The starting design was an 83-residue minibinder that laid its second and third helices across the β-strands of its target, a DUF503 domain-containing protein from a Thermoleophilia bacterium. All structures here, and all gains, losses and ties in binding, were computed rather than measured.

Target sequence: MTRTRDQGFAGLLVVDLTLPGSQSLKDKRSPLRSIRQRLRDAGFSVAEVAHHDTWQRAQLAISVVARTAGDVDRLLDEAVRMCDRPDVDIVVRQHNVIGMDEL

Starting binder sequence: KKKKRSAEEFVQERRDDFLRWALAALGLDEEEDEEEEEEEDEEEIELREFLRSMIRRLRRFGDWDEEDLQRFLIRFLEMIMES

A model of the two together, with the target as the first chain:
Amino acid sequence: MTRTRDQGFAGLLVVDLTLPGSQSLKDKRSPLRSIRQRLRDAGFSVAEVAHHDTWQRAQLAISVVARTAGDVDRLLDEAVRMCDRPDVDIVVRQHNVIGMDEL
Amino acid sequence: KKKKRSAEEFVQERRDDFLRWALAALGLDEEEDEEEEEEEDEEEIELREFLRSMIRRLRRFGDWDEEDLQRFLIRFLEMIMES
């Protein structure tokens, strides 16, 4: 209980995904499920935060916690690659590392 | 006529409610008055699980006090809203 507040960094990645070949919400769910599973298996938290009713678009928020800002930055870059597939176009909207206030 | 809103718009319209959601995800607020019957969409459930998972991970890393966790959640929500 000695470390009070200079521990850890959190990262936020927000990406817009476009699935130009999707013809239904059901078609959209399969690539999203695959992407989300890969991210979860790698230790990220993931949520869909926009475009829930759009066949060809999704916005994901992805977060991770690590001990250093460099680790967070590298993990967010990995998360972008895990979203990368031939049937999905990606636009990164946020890529931020948030540290606690340290003295 | 039913309205469908993006998550961004949902967050903007519920800024105060989001603070209450964040406190509930931490287990620190008394629930309002409930209405459990309101329809919980998959997006609401998913966002709550996202916040809870993140809070649990942060708590494992260090001694974050409640105020720091609230600030962190607000910044996260603000960045999502701006996306």

Along binder helix 2, E43 hydrogen-bonded to target H52, and E46 formed a salt bridge with target R36. Binder F50 covered target S45 to A47 and A61 to S63. Binder S53 and R57 hydrogen-bonded to target S45 and the G43 backbone, respectively, while binder L58 and F61 gathered around target V65.

From the binder's connecting loop, W64 reached target M100. On helix 3, F72, F76, M79 and I80 lay against a largely nonpolar target surface that included A10, L12, V49 and I98. The binder ended with S83, which hydrogen-bonded to target Q94. Each round compared a mutated binder with the incumbent, the best design up to that point.

## Round 1: E46P

The mutation E46P was expected to weaken binding. Besides pairing with target R36, the glutamate had rested against target A47 and E48 and hydrogen-bonded to the E48 backbone. With proline, the binder could not be placed reliably on the target. Proline carries no charge and lacks the amide hydrogen that a helix uses, so lost contacts, a distorted helix 2 or both may have been responsible. The starting design remained the incumbent.

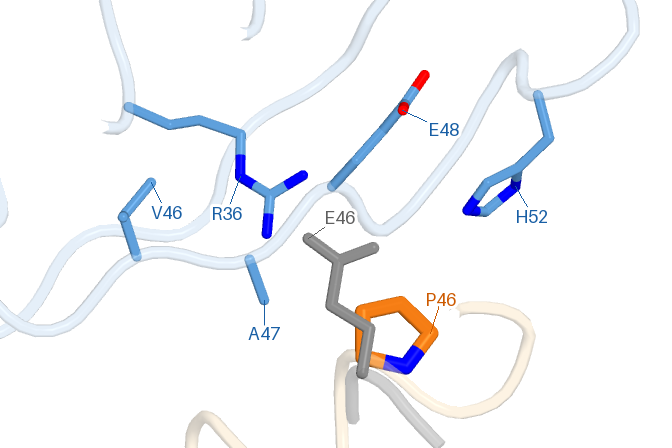
E46P is shown near target R36, A47 and E48, with the old side chain in gray, the new one in orange and target residues in blue. Each close-up shows one of several predicted models, with close polar atoms joined by dashes; the text follows the consensus of the predictions, so the two can differ.

## Round 2: S6K/S83L

S6K/S83L was predicted to make binding weaker. Binder position 6, in a loop, had no lasting contact with the target in either form. Binder S83 had lain against target V14 and R93 and bonded to Q94, whereas leucine only grazed target Q59. Binder I80 also lost its packing against target V49 and A61. The larger terminal side chain may have unsettled the end of helix 3, although the mutations were not tested separately. Neither was kept.

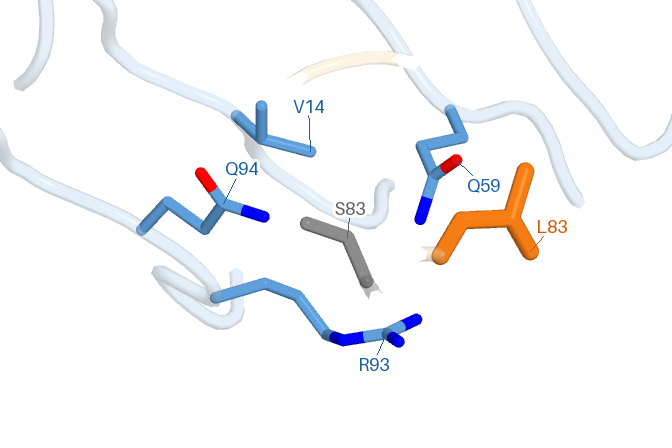
S83L is shown with target V14, Q59, R93 and Q94.

## Round 3: S53E/S83A

The S53E/S83A mutant was classed by prediction as roughly affinity-neutral. Binder S53 had hydrogen-bonded to target S45, which the glutamate merely brushed. Alanine at binder position 83 kept target V14 but gave up R93 and Q94, and binder A7 gained contact with target A50. Neither serine's hydrogen bond therefore seemed essential. The incumbent stayed.

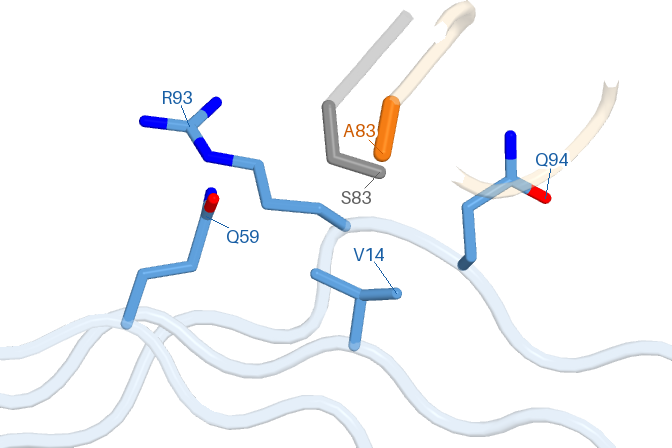
S83A is shown beside target V14, Q59, R93 and Q94.

## Round 4: F72L

Assessed against the target, the F72L variant was predicted to bind more strongly than the incumbent. The phenylalanine, on helix 3, had rested on target A10 and I98. Leucine kept both and also reached target L103. Binder W64 gained target G99 and L103, and binder R71 also met L103, although binder E46 lost its packing against target E48.

Leucine is nonpolar but smaller than phenylalanine, and it plausibly let the target's C-terminal segment settle closer to the binder. F72L was carried forward.

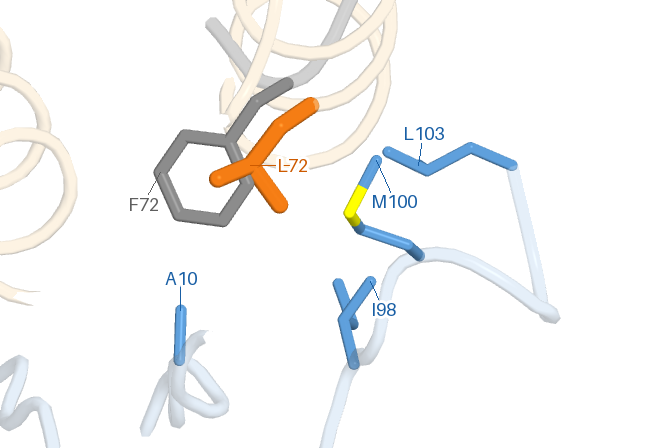
F72L is shown with target A10, I98, M100 and L103.

## Round 5: F50L

F50L was expected to leave binding about unchanged. In the incumbent, binder F50 touched target L12 as well as the S45 to A47 and A61 to S63 stretches. Leucine retained all but L12. Meanwhile, binder E43 gained target V49 and A50, and binder L47 gained target V49. This central patch apparently accepted an aliphatic side chain in place of a ring, but the mutation was not adopted.

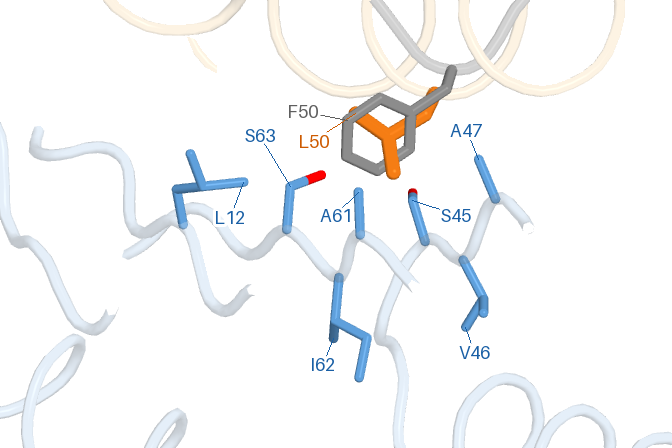
F50L is shown against target L12, S45 to A47 and A61 to S63.

## Round 6: E46K/L58H/R71A

E46K/L58H/R71A made predicted binding far weaker. Binder E46 had paired with target R36, binder L58 had sat against target G8 and V65, and binder R71 had touched target L103. No dependable bound arrangement emerged for the variant. Lysine would put a positive charge near an arginine, histidine would bring polarity to a nonpolar contact, and alanine would shorten the reach toward L103. Any of these could have contributed, and all were discarded.

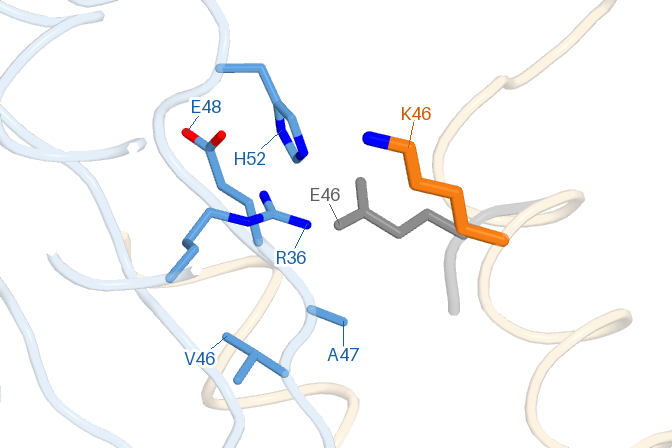
E46K is shown near target R36, A47 and E48, with the variant laid onto the earlier design's pose.

## Round 7: F50H/L58Y

Prediction classed the F50H/L58Y mutant as strongly affinity-reducing. Binder F50 had covered the middle of the target's strands, and binder L58 had met target G8 and V65, but the variant had no convincing placement. Since leucine had been tolerated at position 50, burying the polar histidine was one plausible cost. Crowding by the larger tyrosine at position 58 was another. The F72L design remained the incumbent.

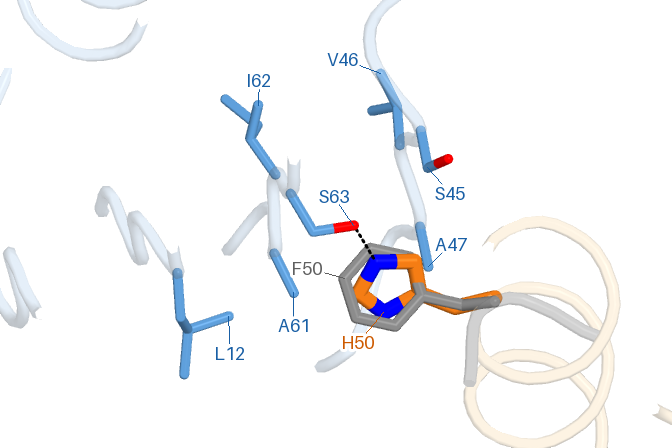
F50H is shown with target L12, S45 to A47 and A61 to S63, with the variant superimposed on the earlier design's pose.

## Round 8: R5Y/E43L/E46K

The R5Y/E43L/E46K variant was modelled as binding the target less strongly than the incumbent. Binder position 5 had no stable contact before or after. Binder E43 had leaned on target H52, and binder E46 had engaged target R36, A47 and the E48 backbone, but neither replacement held on to the target. The result agreed with a need for glutamate opposite R36, without separating that effect from the others. The variant was set aside.

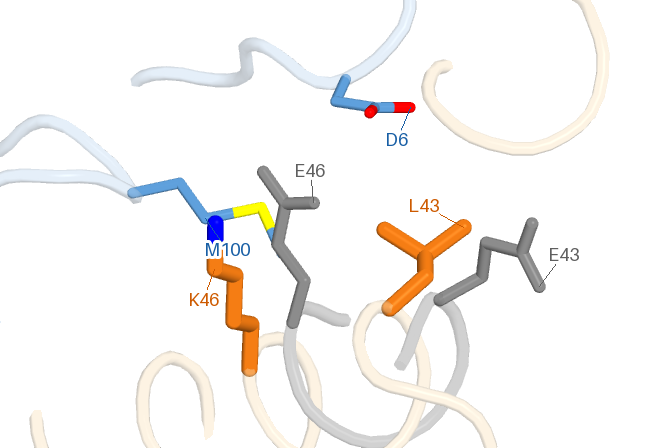
E46K and E43L are shown with target D6 and M100, with the old binder laid onto the new pose.

## Round 9: E46A/L58Q

E46A/L58Q was expected to weaken binding greatly. Alanine at binder position 46 lost the salt bridge to target R36 and the bond to the E48 backbone, and only skimmed target A47, E48 and H52. Glutamine at binder position 58 kept target V65 but lost G8, while binder W64 exchanged target G99 for F9. The cost probably came from removing the charge pair, placing a polar amide against valine, or both. Neither mutation was retained.

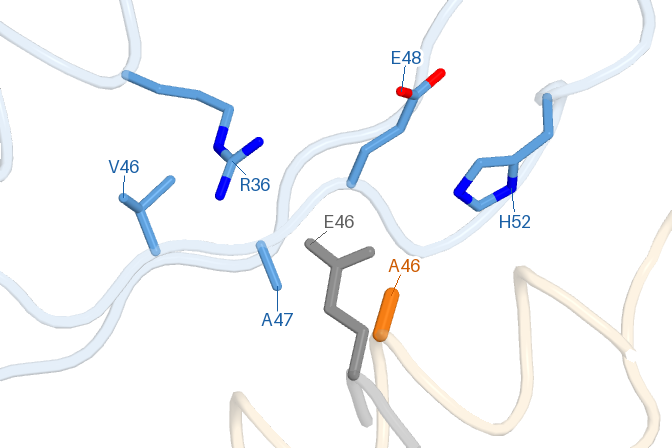
E46A is shown with target R36, A47, E48 and H52.

## Round 10: M54T/D65P

M54T/D65P was predicted to make binding stronger. Binder M54, on helix 2, had made only glancing contact with target S63 and V65, whereas threonine hydrogen-bonded to S63. Binder R57 gained packing against target G43 and a hydrogen bond to S45, and binder E46 regained its packing against target E48. Binder W64 lost target G99 and L103.

A short hydroxyl-bearing side chain seemed well matched to the target serine. Binder position 65 had no persistent contact in either form, but proline might have stiffened the loop, so the credit could not be divided. Both mutations joined F72L in the new incumbent.

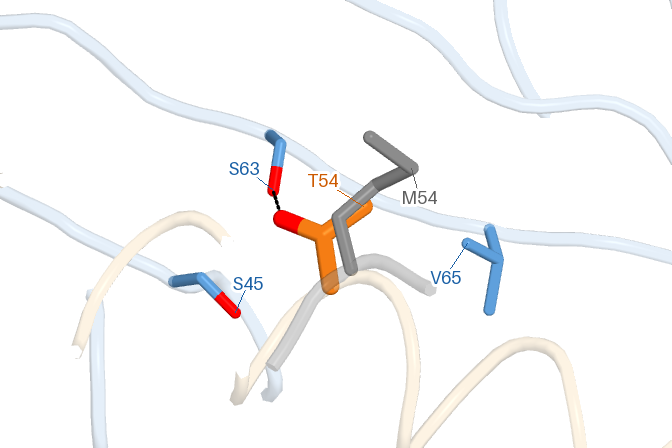
M54T is shown with target S45, S63 and V65.

## Round 11: F61L/M79I

The F61L/M79I mutant was computed to be roughly affinity-neutral. Leucine at binder position 61 preserved the packing against target V65, A66 and R67 and the backbone hydrogen bond to R67. Isoleucine at binder position 79 still met target L12, Q94 and N96, but lost the backbone bond to Q94. Binder D63 gained a backbone bond to target D6, and binder S83 lost target R93. The new nonpolar side chains appeared to do much the same work as the old, and the incumbent stayed.

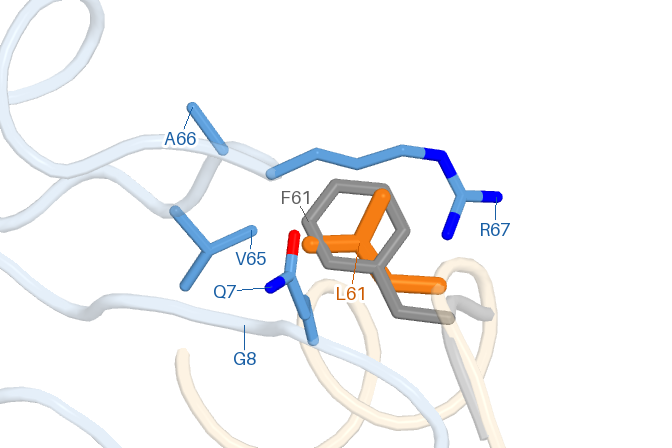
F61L is shown beside target V65, A66 and R67.

## Round 12: L77V/M79I

The L77V/M79I variant was predicted to bind the target less strongly than the incumbent. Binder I79 again kept its packing and lost the bond to target Q94, while binder position 77 had no regular target contact as either residue. Binder D68 shifted from target L103 to M100, binder L58 lost target M100, and binder R75 lost target I98.

Because M79I had been tolerated alongside F61L, L77V was the likelier cause. Valine is smaller and less helix-favoring than leucine, and may have altered how helix 3 sat within the binder. The pair was dropped.

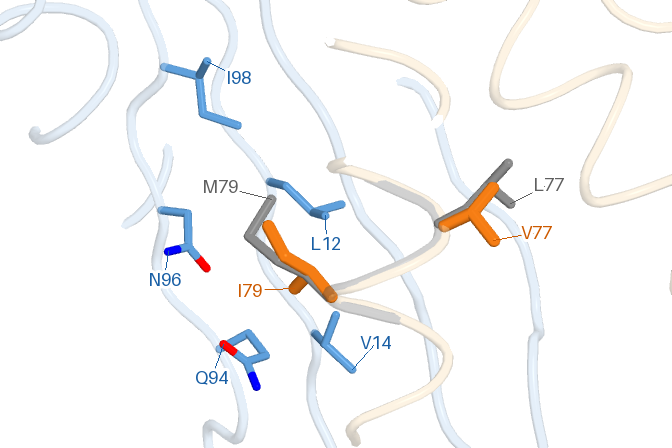
M79I and L77V are shown with target L12, Q94, N96 and I98.

## Round 13: D16V/W64F/M79I

D16V/W64F/M79I was expected to leave binding much as it was. Binder position 16, on helix 1, made no sustained target contact either way. In the incumbent, binder W64 lay against target D6, Q7, G8 and M100, and phenylalanine kept all but G8. Binder I79 behaved as before, and binder D63 again formed a backbone bond to target D6. A smaller aromatic ring seemed adequate in this loop, but nothing was carried forward.

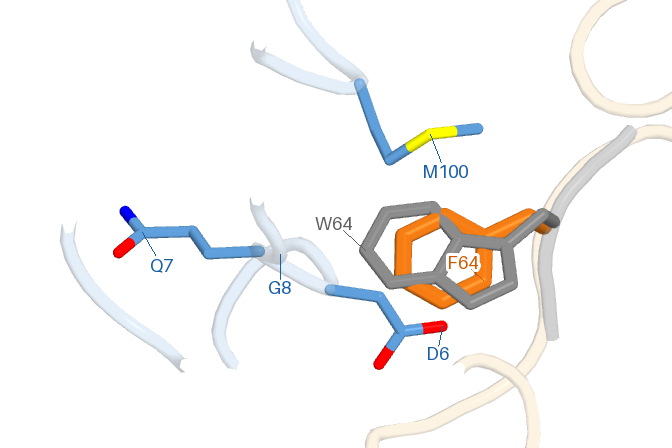
W64F is shown with target D6, Q7, G8 and M100.

## Round 14: E43H/L72Y/R75K

E43H/L72Y/R75K made computed binding weaker. Binder H43 added a hydrogen bond to its target neighbor H52. Binder Y72 kept target A10, I98 and L103 and bonded to the I98 backbone. However, binder K75 scarcely reached target I98, where arginine had packed, and binder R57 lost its packing against target G43 and its bond to S45. Binder L58 traded target M100 for G8.

New hydrogen bonds thus did not ensure a better design. A preference for a compact side chain at position 72 would fit both this result and round 4, although the tyrosine was not tested alone. The incumbent stood.

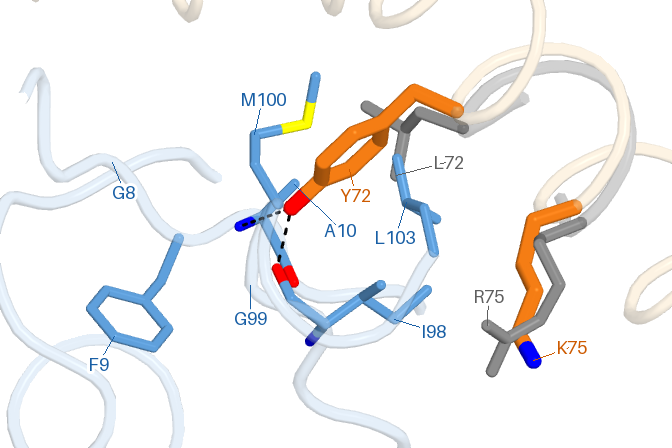
L72Y and R75K are shown with target A10, I98, M100 and L103.

## Round 15: F50R/R57P/M79F

The F50R/R57P/M79F mutant was classed by prediction as severely affinity-reducing. Binder F50 had covered the central patch, binder R57 had engaged target G43, S45 and V65, and binder M79 had met target L12, Q94 and N96. The variant gave no trustworthy complex. A charge on a largely nonpolar surface and a proline within helix 2 were both likely liabilities, while the effect of M79F could not be distinguished. None was kept.

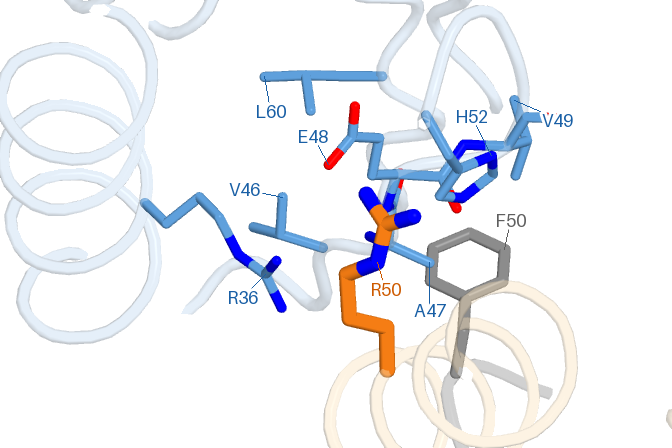
F50R is shown near target R36, V46 to V49, H52 and L60, with the variant laid onto the earlier design's pose.

## Round 16: E42R/F61L/M79I

Assessed against the target, the E42R/F61L/M79I variant was predicted to bind more strongly than the incumbent. Binder L61 and I79 made the same contacts as in round 11, and binder S83 again lost target R93. That pair alone had been about neutral against the same incumbent, which pointed to E42R as the difference in this background.

Yet binder position 42, on helix 2, had no lasting target contact as glutamate or arginine, so the contacts did not explain the gain. Arginine might have eased repulsion within a very acidic stretch of the binder. All three mutations were adopted.

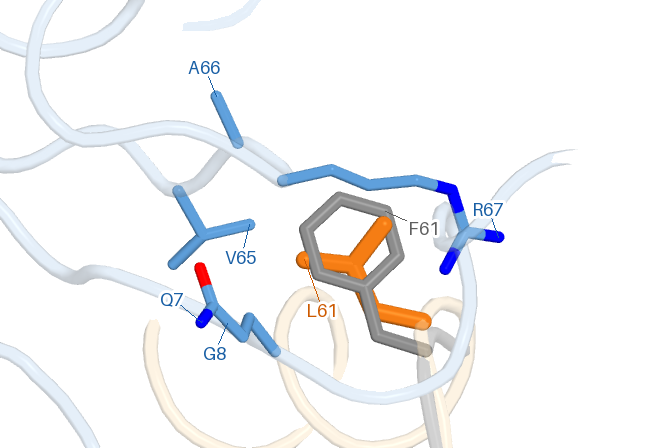
F61L is shown with target Q7, G8, V65, A66 and R67.

## The resulting design

The best design overall carried E42R/M54T/F61L/D65P/F72L/M79I. It was predicted to bind far more strongly than the starting design, and its interface was modelled with confidence.

Final binder sequence: KKKKRSAEEFVQERRDDFLRWALAALGLDEEEDEEEEEEEDREEIELREFLRSTIRRLRRLGDWPEEDLQRLLIRFLEIIMES

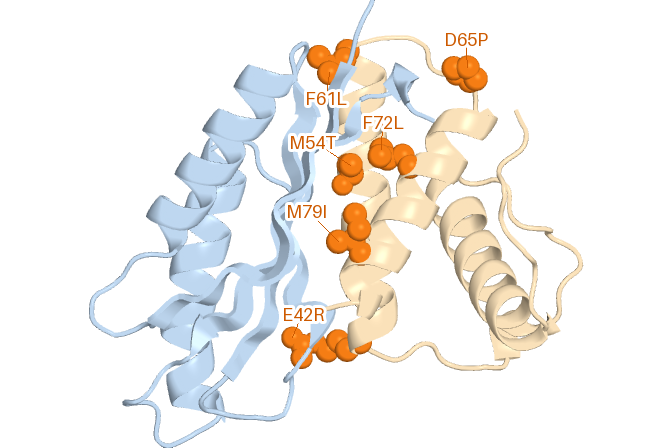
The whole final complex is shown with the target in pale blue, the binder in pale orange and the side chains that differ from the start as orange spheres.

## What the target wanted

The predictions favored two intact helices presenting nonpolar side chains to the target's strands. Binder position 50 took phenylalanine or leucine over the central patch, and leucine served better than phenylalanine at position 72, against target A10, I98 and L103. Binder L58 lay against target V65, while binder F76 and I80 completed the packing but were never varied. Conservative exchanges were tolerated at binder positions 61, 64 and 79.

Among polar contacts, the predictions favored glutamate at binder position 46, opposite target R36, and every variant lacking it fared worse. Binder T54, bonded to target S63, was favored together with binder P65, and binder R57 linked target G43 and S45. Arginine at binder position 42 helped alongside L61 and I79 without any steady contact of its own.

The predictions disfavored proline within helix 2, polar or charged residues at binder position 50, and polar or bulkier replacements for binder L58. Variants carrying Y72, V77 or L83 also lost ground. Apart from E46P, these warnings came from combined mutations, so they applied less certainly to any single change.